The starting design was a 75-residue helical minibinder that lay with its second helix across strands and loops of ureidoglycolate hydrolase from Mortierellaceae. Every structure and every change in binding described here was computed, not measured.

Target: MTTSTTELRTITPVDITNENFKEWGQVVRLPDADPNAVQVNQGTAQKFSHLAEFINLRPAHTDSANPNPTLATAKANIAIFKCYKPVETKTFGIRLLERHSYSSQMFMPMGGDGNGSYVIVTARNKVGEDTPDLDTLQAFRCNNTLGINYKPNVWHHPMIVIEKPVQFMTITYESGAPEDCQEHWFKDDSKVNVSEEGHAAFVQLFD

Starting design: GMEKMRALLAKGKALLAEAEGSSLNQEDAFYAEEKAEMFIRVVQRMIRNGESNDPKELAELDAIVALYKKLMARQ

At one end of that helix, binder Gln26 hydrogen-bonded to the backbone of target Pro86 and Glu88, while binder Glu27 and Asp28 paired with target Arg95. Binder Phe30 and Tyr31 settled around target Phe92 and His157. Further along, binder Lys35 and Met38 met target Trp185 and Glu183, and binder Arg45 reached the target's Gly176 to Pro178 stretch.

The first variant combined E27P and R45K. Besides its salt bridge, binder Glu27 had hydrogen-bonded to target His199 and the Gly93 backbone, while Arg45 had rested on target Gly176, Ala177 and Pro178. The pair was expected to lower affinity sharply. No reliable pose emerged. Proline could have both removed those bonds and disturbed the helix, though neither edit was tested alone.

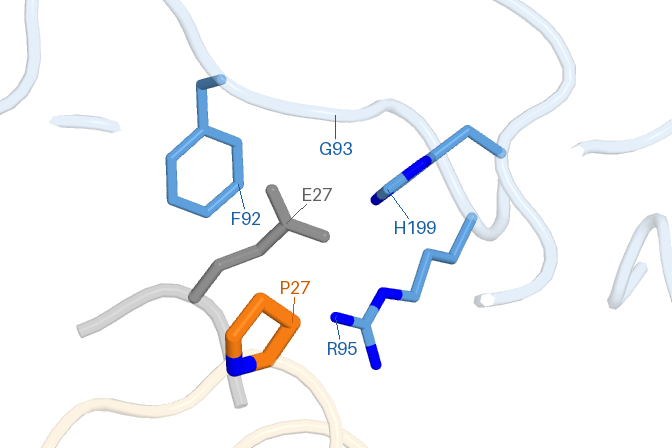
E27P overlaid on the earlier pose, with the old side chain gray, the new one orange, and target Phe92, Gly93, Arg95 and His199 blue. Throughout, dashed lines are the polar contacts of just the one model drawn; the discussion ignores those that don't recur across predictions.

K35L and R45E changed the binder lysine lying against target Trp185 and the arginine beside target Pro178. The predicted change in binding was a large decrease. The binder could not be placed with confidence. Trading two positive charges for a negative one may have suited this acidic part of the target poorly.

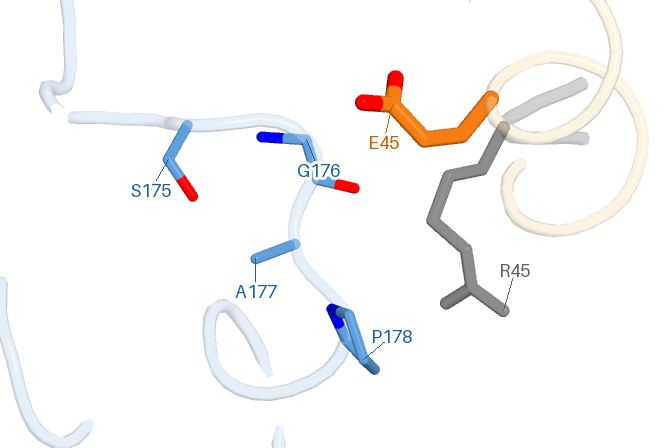
R45E overlaid on the earlier pose, beside target Ser175, Gly176, Ala177 and Pro178.

R45F and L67D replaced the same arginine and a third-helix leucine with no steady target contact. The bottom line was improved predicted binding, and this became the working design. Phe45 covered target Gly176, Ala177 and Pro178, Asp67 made no lasting contact, and binder Glu33 gained a salt bridge to target Lys85. An aromatic ring plausibly suited that small, nonpolar patch, but the credit belonged to the pair.

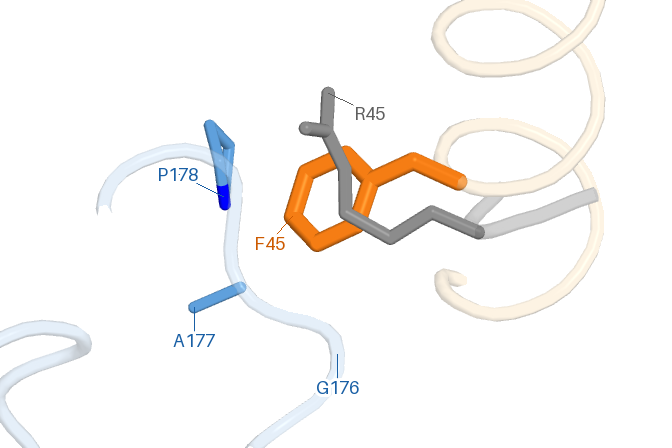
R45F with target Gly176, Ala177 and Pro178.

E27Y and E33K exchanged the binder glutamates that paired with target Arg95 and Lys85. In the prediction, they rendered the binder much less potent at binding. There was no dependable pose to inspect, but giving up both salt bridges and putting a lysine near target Lys85 was a likely cost.

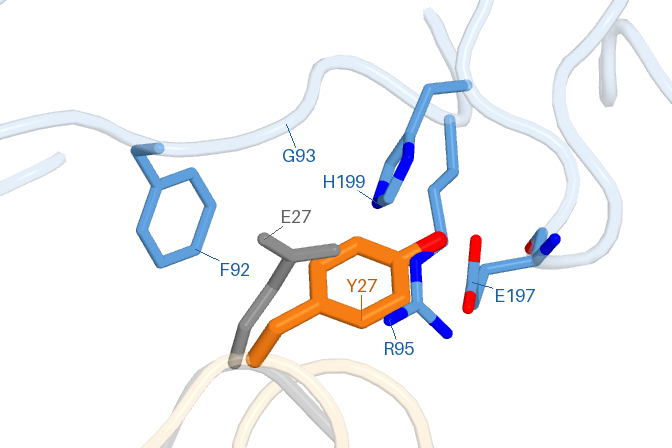
E27Y overlaid on the earlier pose, among target Phe92, Gly93, Arg95, Glu197 and His199.

E27L and A73Q altered the glutamate facing target Arg95 and a binder alanine that only grazed target Tyr84. Where these edits were made, computed affinity fell steeply. The pose was again uncertain. Leucine could offer packing but neither charge nor side-chain hydrogen bonds, which made position 27 the likelier cause.

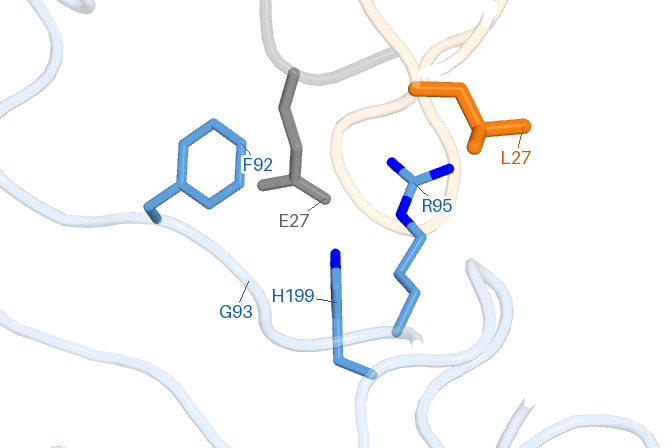
E27L overlaid on the earlier pose, among target Phe92, Gly93, Arg95 and His199.

R41Y replaced a binder arginine that formed a salt bridge with target Glu183. The variant was predicted to perform better than the working design and took its place. Tyr41 lay against target Gly176 and Asp180 and hydrogen-bonded to the latter, while binder Met38 gained contact with target Cys181. A ring that both packed and made a polar bond apparently outweighed the ion pair.

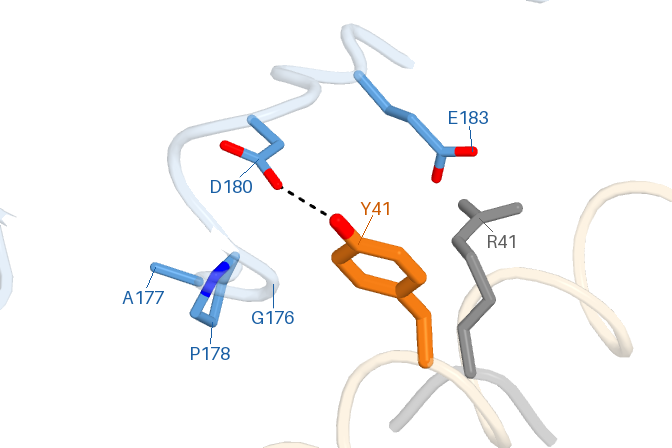
R41Y with target Gly176, Ala177, Pro178, Asp180 and Glu183.

M38R changed the binder methionine resting on target Cys181 and Glu183. It was expected to raise affinity and was carried forward. Arg38 hydrogen-bonded to the backbone of target Pro178 and Cys181 while still touching Glu183, so the gain probably came from donors that methionine lacked. Elsewhere, binder Asp67 formed a salt bridge with target Lys187, although it also neared target Asp188, and binder Arg74 approached the like charge of target Arg95.

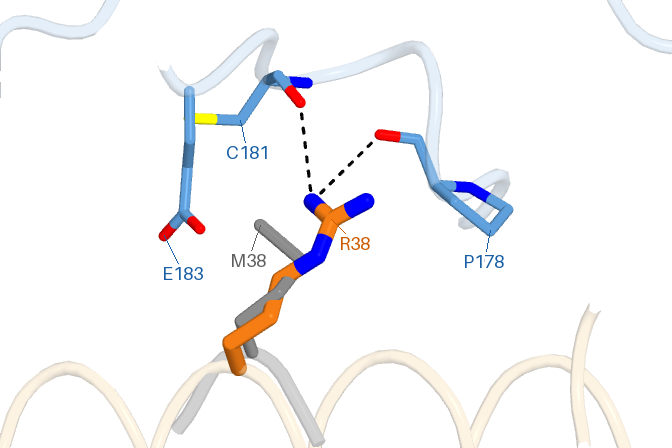
M38R with target Pro178, Cys181 and Glu183.

D28S replaced the binder aspartate paired with target Arg95. The computed effect on binding was a large decrease. Ser28 still hydrogen-bonded to that arginine, suggesting that the charge itself mattered. The bridge from binder Asp67 to target Lys187 also disappeared.

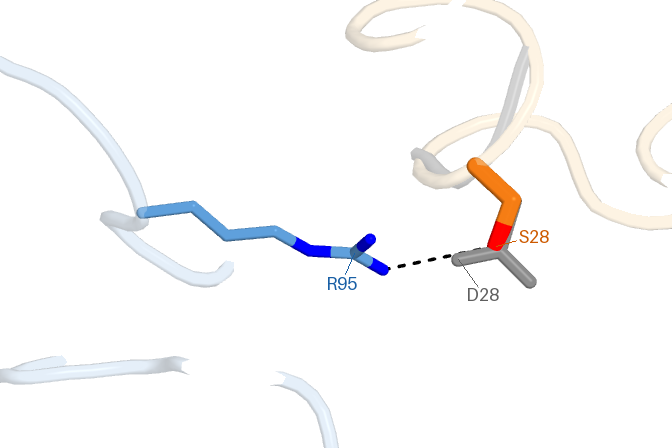
D28S with target Arg95.

E34P changed a binder glutamate that leaned on target Pro158 and Trp185, close to the acidic Glu98 and Glu183. The upshot was much poorer predicted binding. Pro34 merely brushed target Glu183, and the binder's Asp67 bridge was lost. A mid-helix proline probably distorted the backbone as well as giving up the packing.

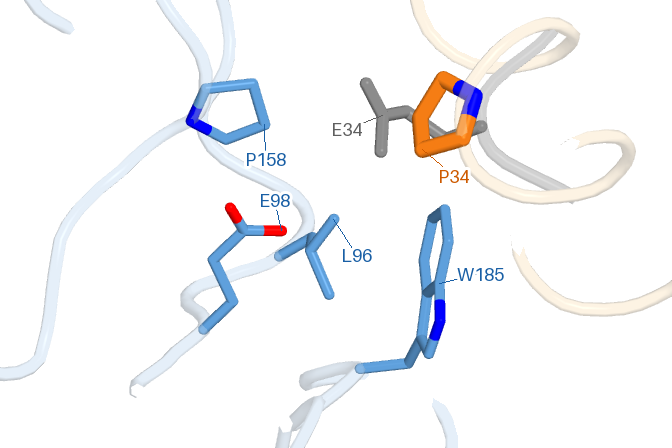
E34P with target Leu96, Glu98, Pro158 and Trp185.

E20D shortened a residue in the binder's first helix that had a backbone hydrogen bond with target Lys85. As modelled, it left the binder far less potent at binding. Asp20 held no stable contact, and the binder's Asp67 bridge was absent. These changes did not readily explain so large an effect.

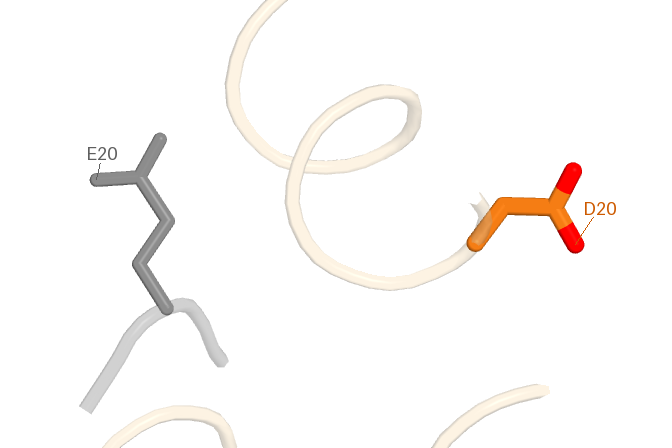
E20D, with the old binder overlaid on the new pose and no target residue near enough to draw.

E34T returned to the glutamate against target Pro158 and Trp185. With this edit, predicted affinity dropped sharply. Thr34 touched target Leu96 and Trp185, and the binder gained some packing elsewhere but lost its Asp67 bridge. Removing the apparent charge repulsion brought no net benefit, perhaps because threonine fitted the site and the helix less well.

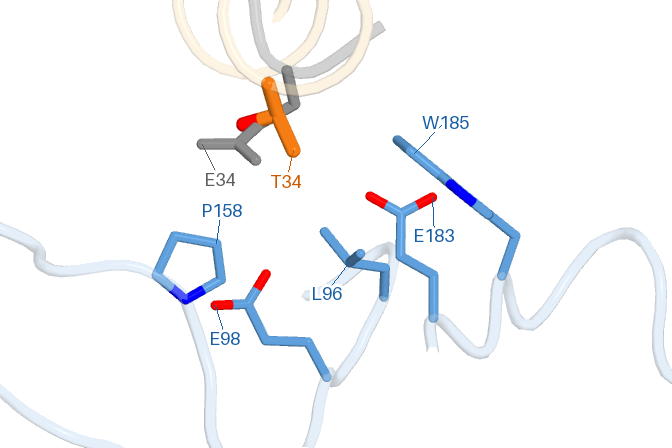
E34T with target Leu96, Glu98, Pro158, Glu183 and Trp185.

R48V replaced a binder arginine hydrogen-bonded to the backbone of target Gly176. The variant was predicted to perform worse than the working design. Val48 made no steady contact, and the hydrogen bonds from binder Arg38 to target Pro178 and from binder Tyr41 to target Asp180 went too, though Tyr41 found the backbone of target Ala177. The long arginine may have kept this end of the helix aligned.

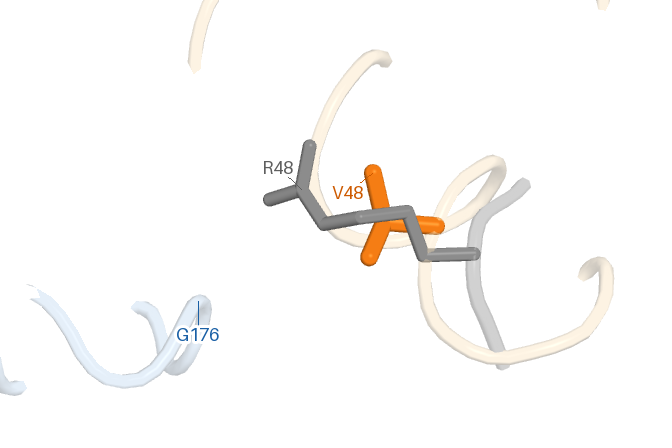
R48V with target Gly176.

E34M put an uncharged, flexible side chain in place of the glutamate near target Glu98, Pro158 and Trp185. It was expected to lower affinity greatly. Met34 lay against target Leu96 and Pro158 but not Trp185, and the binder's Asp67 bridge was lost again. Since methionine suits helices, backbone strain could not explain every result here, and the contacts left the preference for glutamate unexplained.

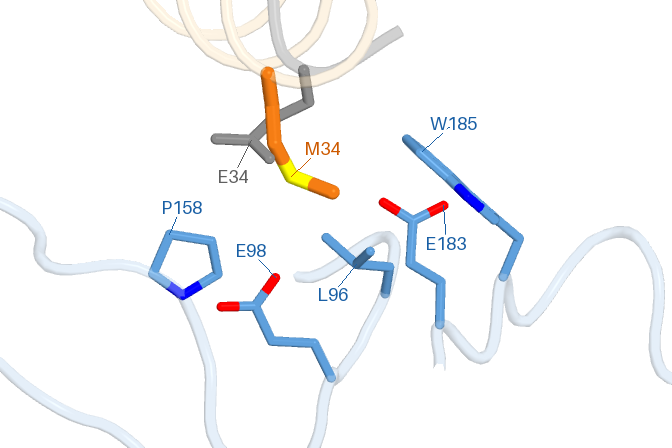
E34M with target Leu96, Glu98, Pro158, Glu183 and Trp185.

F45R and L71I changed the binder ring on target Ala177 and Pro178 and a leucine that scarcely reached target Arg95. The modelled change in binding was a decrease. Arg45 touched target Gly176 and Pro178, while Ile71 had no persistent contact. Binder Arg38 and Tyr41 lost their hydrogen bonds to target Pro178 and Asp180, respectively. That was consistent with phenylalanine supporting its neighbours, although the second edit prevented a clean test.

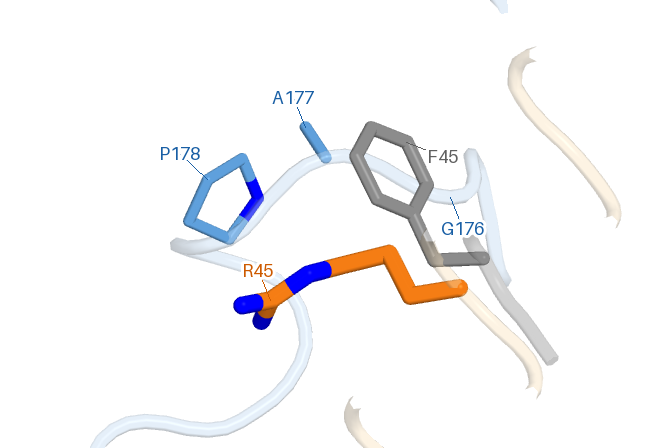
F45R with target Gly176, Ala177 and Pro178.

R38P replaced the binder arginine bonded to the backbone of target Pro178 and Cys181. The net prediction was far poorer binding. Pro38 kept only a contact with target Glu183, and the binder's Asp67 bridge vanished. Proline could not donate those hydrogen bonds and probably strained the helix.

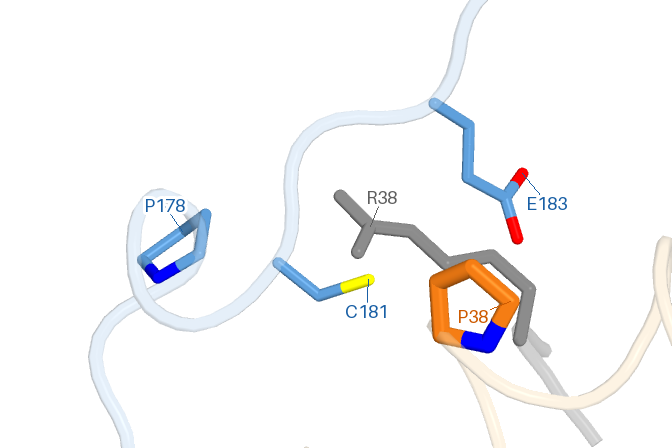
R38P with target Pro178, Cys181 and Glu183.

Y31V came with E34D. Binder Tyr31 had nestled against target Phe92, Arg95 and Trp185, hydrogen-bonding to His157 and the backbone of Gly93 and Arg95, while binder Glu34 had touched target Pro158 and Trp185. The edits were predicted to make the binder much less potent at binding. No trustworthy pose resulted. Valine lacked both the ring and the hydroxyl, a likely cause, though the shorter acid may have contributed.

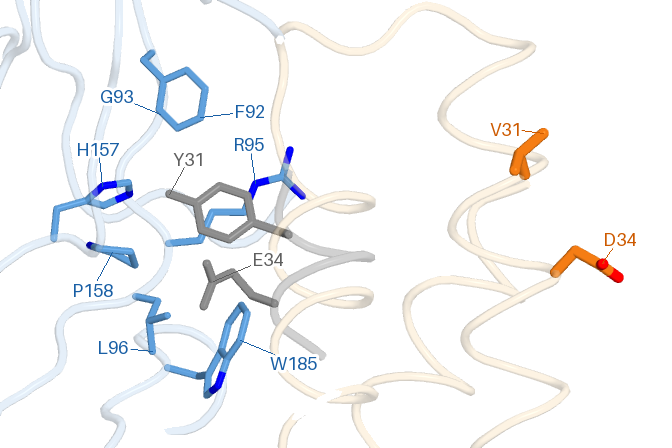
Y31V and E34D overlaid on the earlier pose, among target Phe92, Gly93, Arg95, Leu96, His157, Pro158 and Trp185.

R38K swapped one positive side chain for another at the position facing target Pro178, Cys181 and Glu183. With lysine there, computed affinity fell a long way. Lys38 still bonded to the backbone of target Pro178 and Cys181, but its packing against Pro178 was gone, as was the binder's Asp67 bridge. Charge and hydrogen bonding seemed insufficient without arginine's broad, flat guanidinium group.

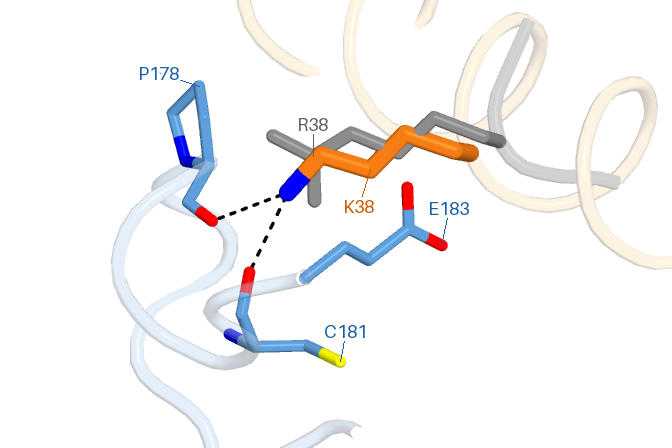
R38K with target Pro178, Cys181 and Glu183.

E20D was paired with R74G. Binder Glu20 had its backbone bond with target Lys85, and binder Arg74 lay against target Glu197, near Arg95. This variant performed worse than the working design in the prediction. Gly74 had no steady contact, while Asp20 now formed a salt bridge with target Lys85 and a hydrogen bond with Tyr84. Both Asp20 variants therefore fell behind, with or without contacts there, so simple loss of reach was not a sufficient explanation.

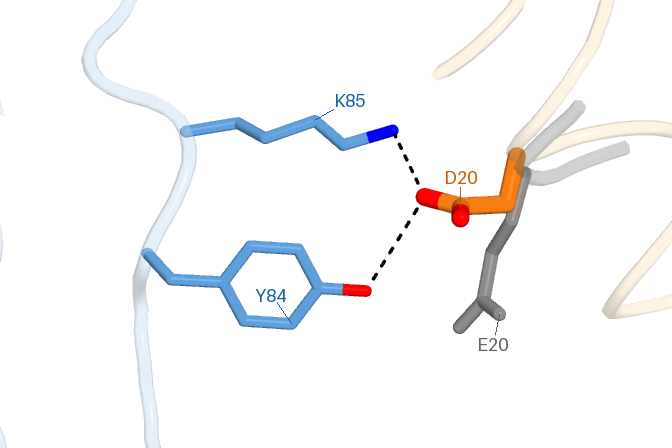
E20D with target Tyr84 and Lys85.

The best design overall carried R45F, L67D, R41Y and M38R. It ranked far above the start in predicted binding, and its interface was modelled with confidence.

Final design: GMEKMRALLAKGKALLAEAEGSSLNQEDAFYAEEKAERFIYVVQFMIRNGESNDPKELAELDAIVADYKKLMARQ

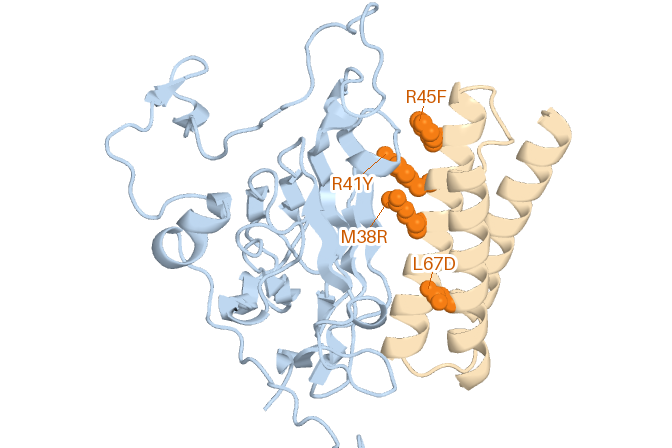
The whole final complex, with the target pale blue, the binder pale orange, and side chains that differ from the start as orange spheres.

The predictions favored a binder that gripped this target at two places along one helix. At the first, they favored acids at binder positions 27 and 28 facing target Arg95, with tyrosine at 31 supplying both packing and hydrogen bonds, although the evidence for 27 and 31 came from paired edits. Binder Gln26, Phe30 and Lys35 added contacts but were never tested singly. At the second, around target Gly176 to Cys181, they favored arginines at 38 and 48 to bond with the backbone, tyrosine at 41 and, less certainly, phenylalanine at 45. Glutamate was preferred at binder position 34 despite its acidic neighbours on the target, and also at 20. The predictions argued against proline in the binding helix, against neutralizing the acids that faced target Arg95, and against assuming that lysine could stand in for arginine or aspartate for glutamate.